# Side-chain swaps in a minibinder against a Campylobacter phage head closure protein

Target, the head closure protein (possibly a single domain of it): MIKDKKISILGYVSTTNEYGEVEKQQQYLLKDVWAYVRQLSAKEAYERAQIQSEAEILFTVNFNEALKDKSLIDYEIKFRGNTYQITGIDYYEFGKRDVKIYAKPKGNNHN

Starting minibinder, 82 residues: SYTEEELRRLAIEELEEQLRDQDAEEITEVDGDTVIVRFPDDIIEVELIDVSQRGDTVTGRFRIRDSDGDTGENIIEMDLDR

Computed backbone of the complex, before any changes:
Amino acid sequence: MIKDKKISILGYVSTTNEYGEVEKQQQYLLKDVWAYVRQLSAKEAYERAQIQSEAEILFTVNFNEALKDKSLIDYEIKFRGNTYQITGIDYYEFGKRDVKIYAKPKGNNHN
Amino acid sequence: SYTEEELRRLAIEELEEQLRDQDAEEITEVDGDTVIVRFPDDIIEVELIDVSQRGDTVTGRFRIRDSDGDTGENIIEMDLDR
């Protein structure tokens, strides 16, 4: 599997301005990193929907200490001008190798 | 046993096979260790830097460069299991 496409991983940081207002600002967790990108098969997507962890696309990146022990709740991926919501991360438990990031297009969520 | 040249060829062949499976529209070998790859949205250059073998596992280390000149490293392991 070749990491032949570039992605960025973004989080949000809450800051307080000079007026005491809380603001969320995007910050890069990782910017312009190489990734293997694959759409999930229909079977894979169905299986993940059954456990309420929907995903349509898989991003595989090299291990980075910035990803270690991170909660997924506020992270997004930008790829080819689109934004994806992270729905799961799978670390290679016996080594610091590939990290698999499951995601879905942002905007597939309905209020 | 495999010579270095044979290992480099195996690594390039594996690279090309994986690129074909990852939406590459055209793959062109340039100088035996470098491949130009056209995707629907980009052109990249992939260069084999070195190869190594440990048992039945061959490891190729590649440098990727995109049209913006950004570079990355790819490590590909392949099993010689026959």
């Amino acid at each position: 599997m070749i990491k032949d496409k570039k992605i960025s991983i973004l989080g949000y940081v809450s800051t307080t301005n000079e007026y005491g207002e809380v603001e969320k600002q995007q910050q890069y967790l990782l910017k312009d990193v190489w990734a293997y990108v694959r759409q999930l098969s229909a079977k894979e997507a169905y299986e993940r929907a059954q456990i309420q962890s929907e995903a349509e696309i898989l991003f595989t990146v090299n291990f980075n200490e910035a990803l270690k022990d991170k909660s997924l709740i506020d992270y997004e991926i930008k790829f080819r001008g689109n934004t994806y919501q992270i729905t799961g991360i799978d670390y290679y438990e016996f080594g610091k190798r590939d990290v698999k990031i499951y995601a879905k297009p942002k905007g597939n969520n309905h209020n | 046993s495999y010579t270095e040249e044979e290992l480099r060829r195996l690594a390039i062949e594996e690279l090309e096979e994986q690129l074909r499976d990852q939406d590459a529209e055209e793959i062109t070998e340039v100088d035996g260790d470098t491949v130009i790859v056209r995707f629907p949205d980009d052109i990249i250059e992939v260069e084999l830097i070195d190869v190594s073998q440990r048992g039945d596992t061959v490891t190729g280390r590649f440098r990727i460069r995109d049209s913006d000149g950004d570079t990355g490293e790819n490590i590909i392991e392949m099993d010689l299991d026959r």

The site comprises the target's N-terminal stretch, Met1 to Lys6, plus nearby residues including Trp34, Tyr36 and Arg80. The binder meets it with helix 1, several strands and acidic loops. All structures and binding effects here are predictions, and none has been measured. Each mutant is built on and compared with the current lead, the best design so far.

## 1. Ile76Val

Binder Ile76, on strand 5, rests against target Ile2. The swap is favored by the calculation and becomes the current lead. Valine only grazes Ile2, while the backbone of binder Glu73 gains a hydrogen bond to target Asn62. A smaller side chain may let the strand settle better.

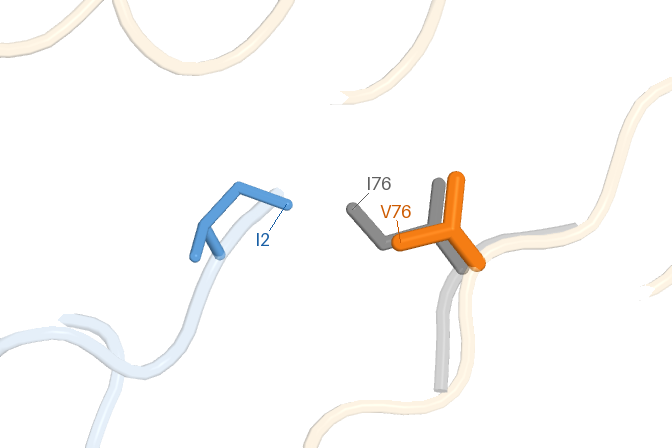
Ile76Val beside target Ile2, with the old side chain gray, the new one orange and the target blue. Each close-up shows one of several predicted models, with close polar atoms joined by dashes; the description keeps to bonds found in a majority of the models.

## 2. Asp70Glu

Binder Asp70, on strand 5, forms a salt bridge with target Lys6 and lies near the like-charged target Asp32. Glutamate is expected to reduce affinity. It makes only glancing contact with target Lys6 and Trp34, and binder Asp68 also loses its bridge to Lys6. Since the charge is unchanged, the extra methylene probably spoils the geometry.

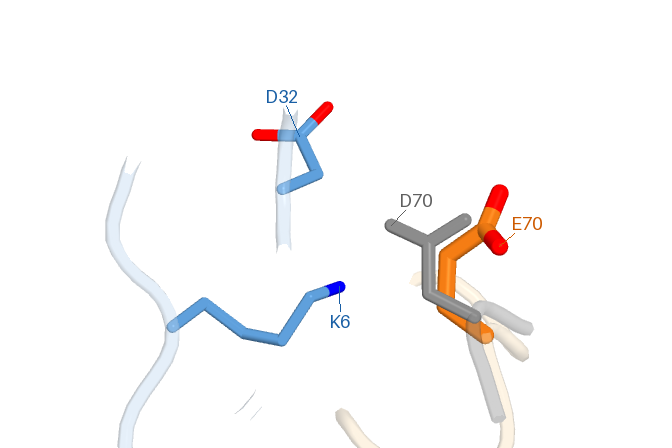
Asp70Glu with target Lys6 and Asp32.

## 3. Asp70Trp

The same partner of target Lys6 now becomes tryptophan. The calculation strongly disfavors this mutant and cannot place it reliably on the target. Lost charge and added bulk are plausible causes.

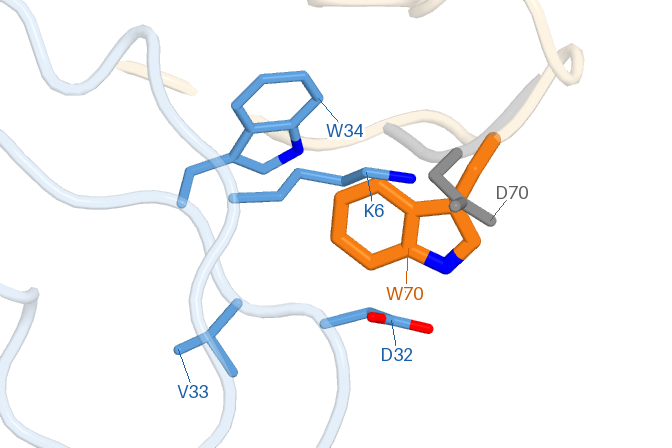
Asp70Trp with target Lys6, Asp32, Val33 and Trp34.

## 4. Asp23Pro

Binder Asp23, in the loop after helix 1, pairs with target Lys5 and sits near target Asp4. Proline is expected to reduce affinity sharply. No dependable bound arrangement emerges, perhaps because proline both removes the charge and restricts the backbone.

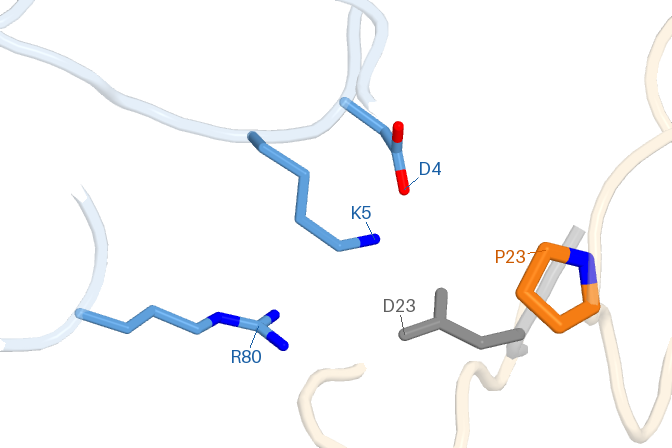
Asp23Pro with target Asp4, Lys5 and Arg80.

## 5. Leu19Phe/Asp68Gly

In the binder, Leu19 on helix 1 leans on target Ile2, and loop residue Asp68 bridges to target Lys6. The pair is disfavored by the calculation. Phe19 reaches target Ile2 and Asp4, but Gly68 makes no lasting contact. The larger ring, the lost salt bridge or a looser loop could each be responsible.

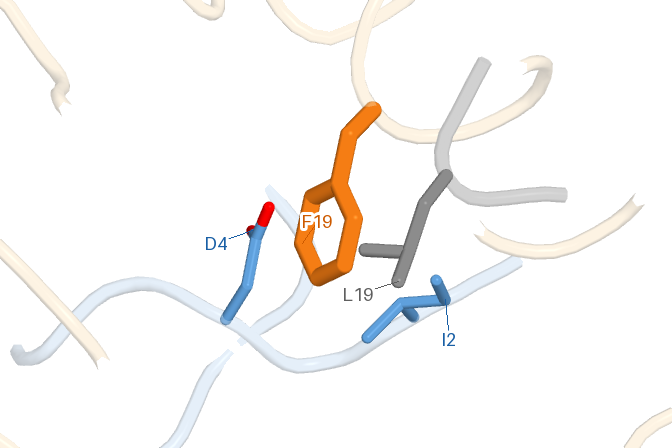
Leu19Phe with target Ile2 and Asp4.

## 6. Phe39Tyr

Binder Phe39, on strand 2, lies against target Asp4. Predicted affinity is essentially unchanged, so the swap is not kept. Tyrosine hydrogen-bonds to Asp4 and touches target Lys5, but binder Asp23 loses its bridge to Lys5, and binder Glu73 its bond to target Asn62. Gains and losses may cancel.

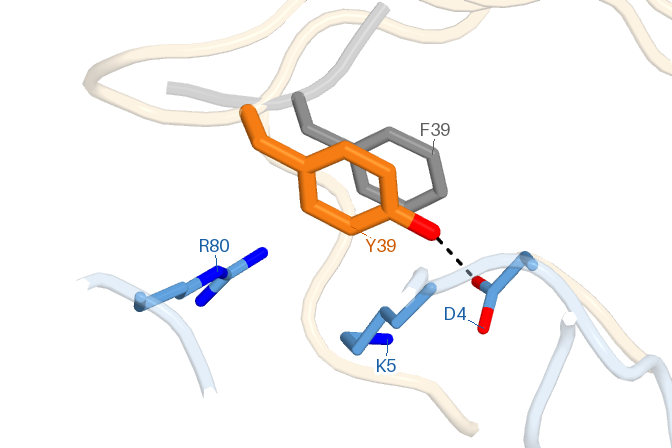
Phe39Tyr with target Asp4, Lys5 and Arg80.

## 7. Asp70Phe

Phenylalanine replaces binder Asp70, which pairs with target Lys6. The calculation disfavors it. The ring only brushes target Lys6 and Trp34, and the bridge from binder Asp68 disappears again. All three replacements suggest that this spot suits a short acidic side chain.

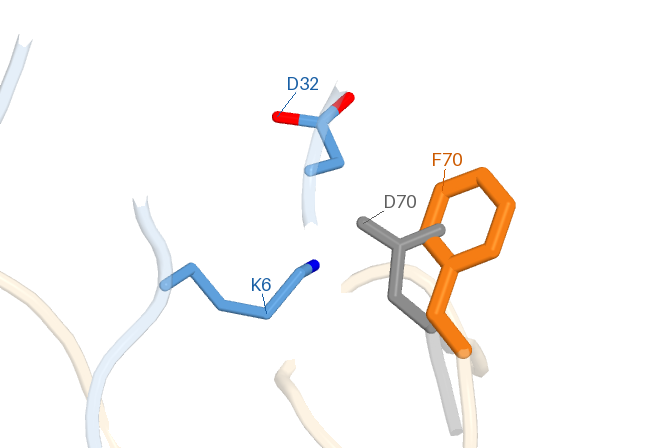
Asp70Phe with target Lys6 and Asp32.

## 8. Ile64Arg

Binder Ile64, on strand 4, contacts target Asp4 and Trp34. Arginine is expected to reduce affinity greatly, and the model finds no convincing complex. Although arginine could in principle pair with Asp4, this position probably needs compact nonpolar packing.

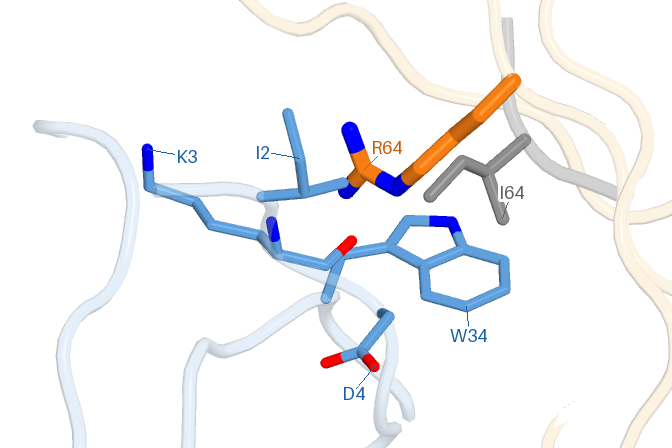
Ile64Arg with target Ile2, Lys3, Asp4 and Trp34.

## 9. Asp23Tyr/Asp66Val

Binder Asp23 pairs with target Lys5, while binder Asp66, on strand 4, bridges to target Lys6 and touches Trp34. This mutant is heavily disfavored by the calculation, and its placement is uncertain. Removing two acids that face lysines is a likely cause, but their shares cannot be separated.

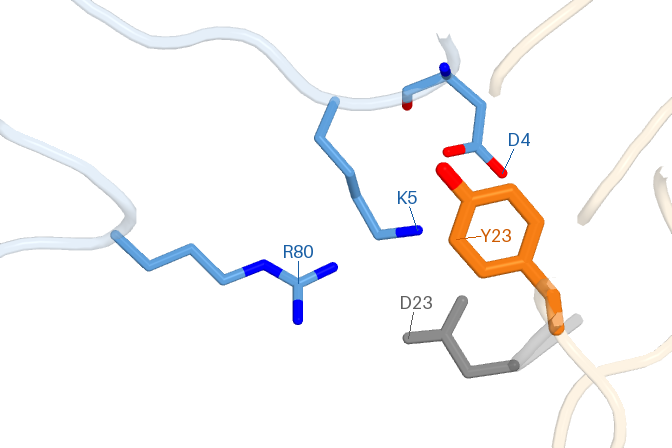
Asp23Tyr overlaid on the earlier design's pose, with target Asp4, Lys5 and Arg80.

## 10. Leu19Gln

Binder Leu19, which covers target Ile2, now changes alone. Glutamine is expected to reduce affinity substantially. There is no trustworthy complex to inspect, but a polar amide is presumably a poor partner for isoleucine's hydrocarbon.

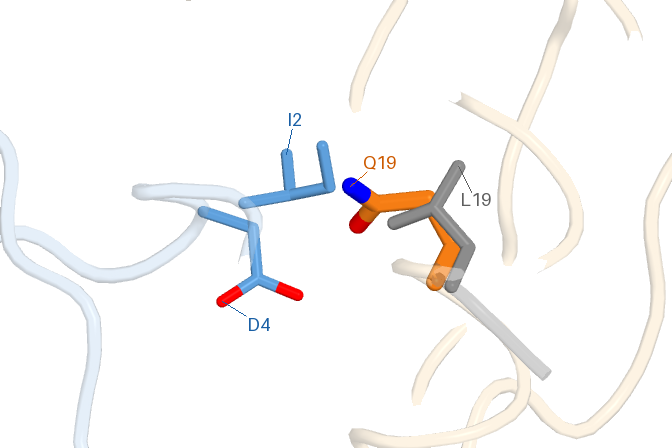
Leu19Gln overlaid on the earlier design's pose, with target Ile2 and Asp4.

## 11. Leu19Tyr

Tyrosine takes the same leucine's place against target Ile2. The calculation strongly disfavors it and settles on no reliable binding mode. The ring may be too large, and its hydroxyl costly to bury.

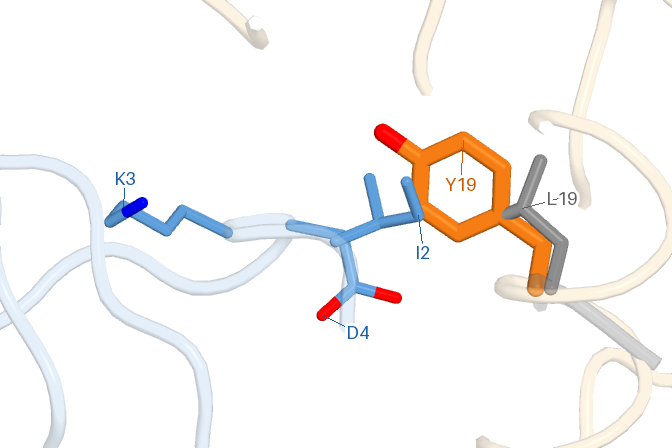
Leu19Tyr overlaid on the earlier design's pose, with target Ile2, Lys3 and Asp4.

## 12. Asn74Trp

Binder Asn74, on strand 5, sits against target Ile2 and Lys3 and hydrogen-bonds to the Lys3 backbone. Tryptophan is expected to reduce affinity severely. The mutant cannot be positioned with confidence, possibly because an indole cannot reproduce the small amide's close fit to the backbone.

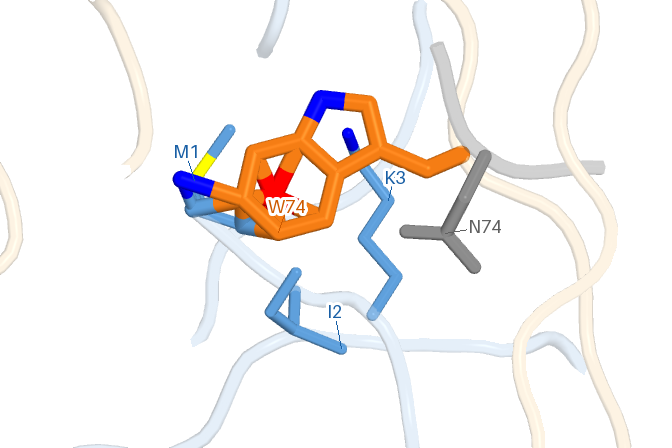
Asn74Trp with target Met1, Ile2 and Lys3.

## 13. Glu47Thr

Binder Glu47, on strand 3, has no persistent contact with the target. The calculation is indifferent to the swap, and the current lead stays. Threonine does not engage the target either, as one would expect outside the interface.

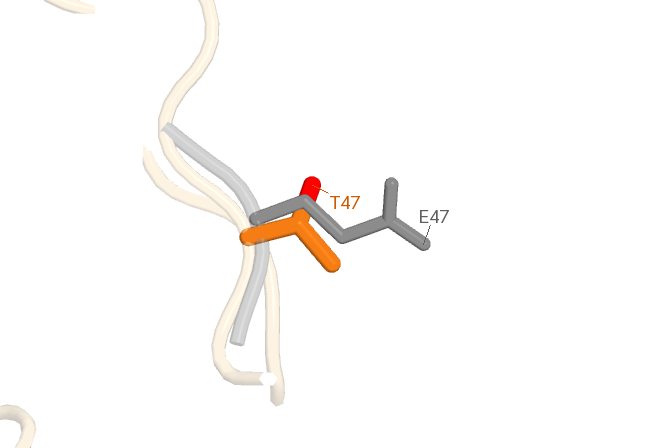
Glu47Thr, with no target residue near enough to show.

## 14. Asn74Arg

Arginine replaces binder Asn74, the hydrogen-bond partner of the target's Lys3 backbone. It is disfavored by a wide margin in the calculation, with no clear docking arrangement. As with tryptophan, the side chain is probably too big for this approach to the backbone.

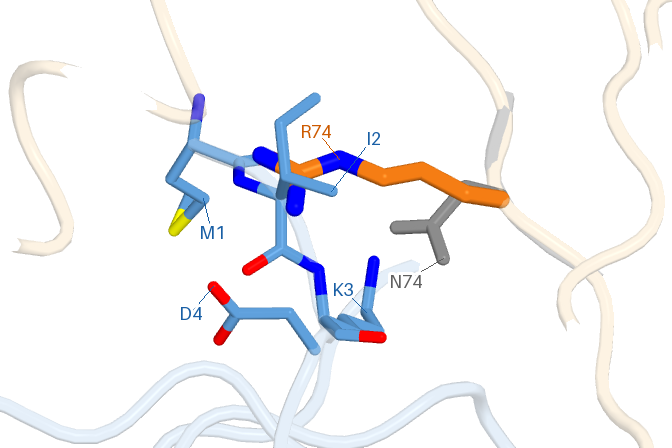
Asn74Arg overlaid on the earlier design's pose, with target Met1, Ile2, Lys3 and Asp4.

## 15. Gly72Asp

Binder Gly72, on strand 5, hardly reaches target Trp34. Aspartate is expected to enhance affinity and joins Val76 in the current lead. It lies against Trp34 and hydrogen-bonds to target Asn62, apparently using space that glycine leaves empty. Binder Leu19 and Phe39 gain contact with target Asp4 and Lys5, respectively. Binder Asp23 loses its bridge to Lys5, so that particular pairing seems dispensable.

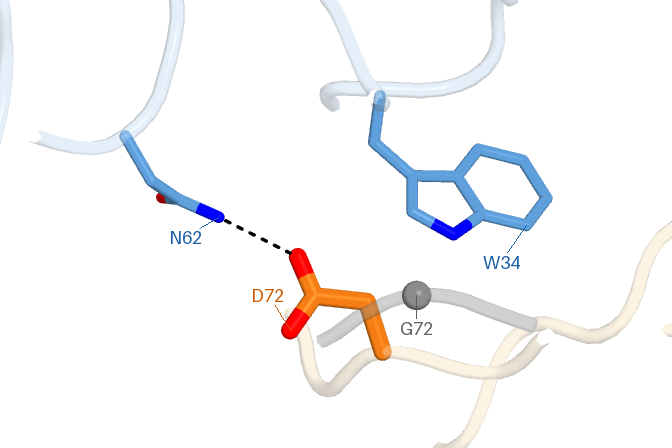
Gly72Asp with target Trp34 and Asn62.

## 16. Leu15Ala/Asp42Arg

Binder Leu15, on helix 1, contacts target Ile2, and binder Asp42, on strand 3, skims target Lys6. The calculation strongly disfavors the combination. Ala15 keeps little contact with Ile2. Arg42 gains a salt bridge and a backbone hydrogen bond to target Asp4, but sits near the target's positive Lys5 and Arg80, and binder Asp23 loses a bridge to Arg80. Repulsion or lost packing could be at fault, and this mutant alone cannot say which.

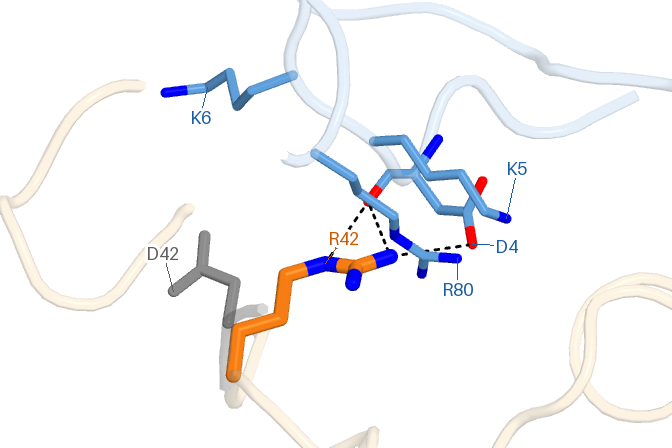
Asp42Arg with target Asp4, Lys5, Lys6 and Arg80.

## 17. Leu15Ala

Here only binder Leu15, beside target Ile2, is trimmed. Predicted affinity stays about level, and the current lead is retained. Alanine scarcely meets Ile2, and binder Gln18 and Ile64 lose contact with target Ile2 and Asp4, respectively, at little apparent cost. That points to Asp42Arg as the main liability in the previous mutant.

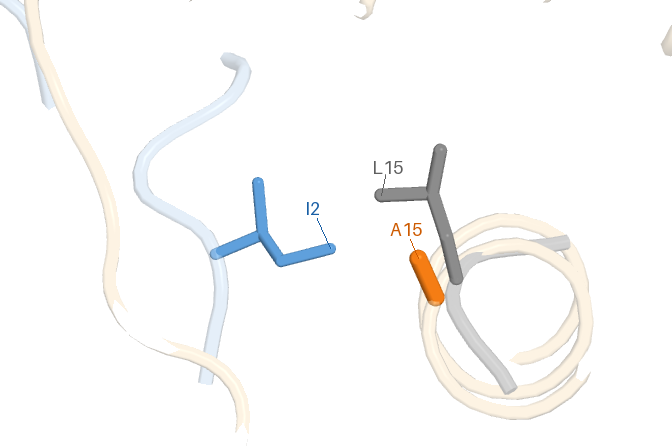
Leu15Ala with target Ile2.

## 18. Leu15Trp/Leu19Arg

Both binder leucines touch target Ile2, and Leu19 also meets target Asp4. The double swap is expected to reduce affinity greatly. Both new residues still contact Ile2, and Arg19 bridges to Asp4 while approaching the like-charged target Lys5. Binder Gln22, however, loses its hydrogen bonds to target Ile2, Asp4 and Lys5. That disruption probably outweighs the new bridge, though either swap could cause it.

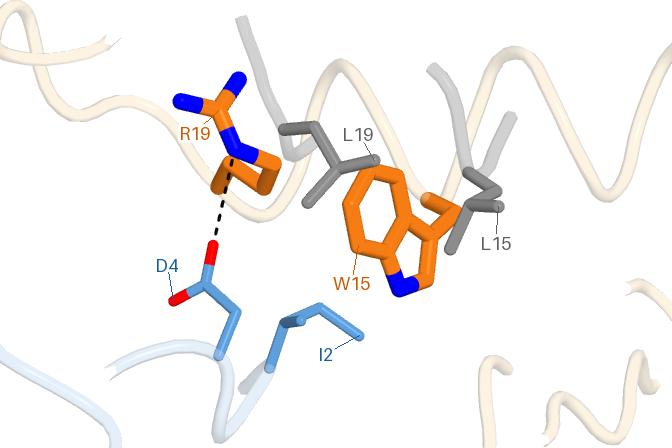
Leu15Trp/Leu19Arg with target Ile2 and Asp4.

## 19. Leu15Ala/Ile64Leu

Binder Leu15 rests on target Ile2, and binder Ile64 on target Asp4 and Trp34. The calculation favors this mutant, and both swaps are carried forward. Ala15 again has only faint contact, while Leu64 keeps Asp4 and Trp34 and also reaches Ile2. Since Leu15Ala alone is neutral, the gain likely comes from leucine's different branching at position 64, although that swap is seen only alongside Ala15.

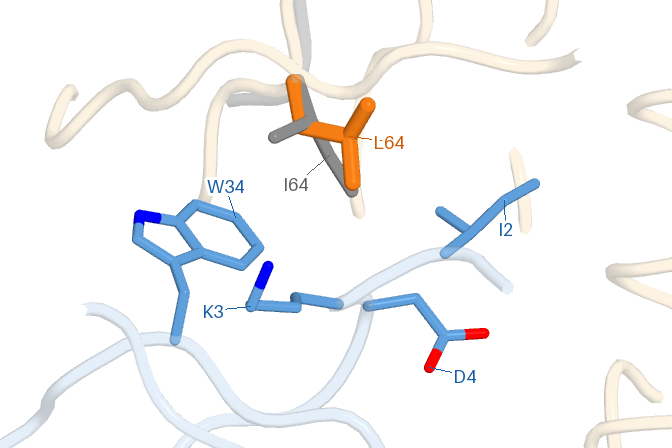
Ile64Leu with target Ile2, Lys3, Asp4 and Trp34.

## The resulting design

The best design overall is Leu15Ala/Ile64Leu/Gly72Asp/Ile76Val, which the calculation favors over the start by a large margin and places confidently on the target.

Final sequence: SYTEEELRRLAIEEAEEQLRDQDAEEITEVDGDTVIVRFPDDIIEVELIDVSQRGDTVTGRFRLRDSDGDTDENIVEMDLDR

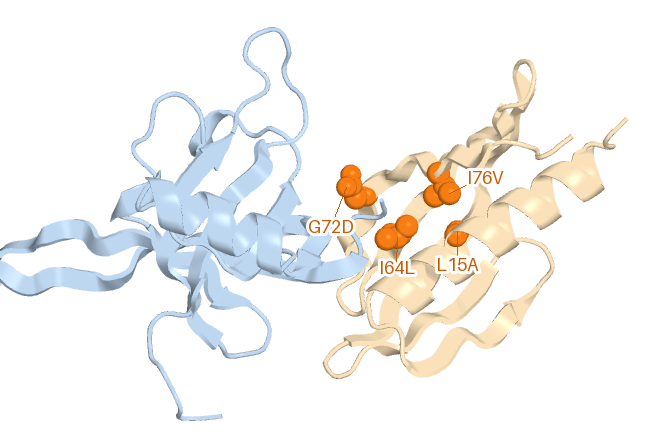
The final complex, with the target pale blue, the binder pale orange and side chains that differ from the start as orange spheres.

## What this target wants from a binder

Around target Ile2, the predictions favor modestly sized aliphatic side chains: binder Leu19, Leu64 and Val76, with alanine sufficient at position 15. Polar or aromatic replacements at 19 and arginine at 64 are best avoided.

Binder Gln18, Gln22 and Asn74 hydrogen-bond to the target's N-terminal backbone in the model. The two glutamines are never varied, but at 74 the small amide is strongly preferred to tryptophan or arginine.

Elsewhere, the predictions favor short acids. Binder Asp70 pairs with target Lys6, where even glutamate falls short, and binder Asp72 engages target Trp34 and Asn62. Binder Asp66 also bridges to Lys6, and binder Asp23 and Asp41 to target Arg80, though their individual contributions are less certain.

Target Asp4 appears better served by packing and by the hydrogen bond from binder Gln22 than by added positive charge. It sits among lysines, and every mutant that puts an arginine near it is strongly disfavored, even when the modelled salt bridge forms.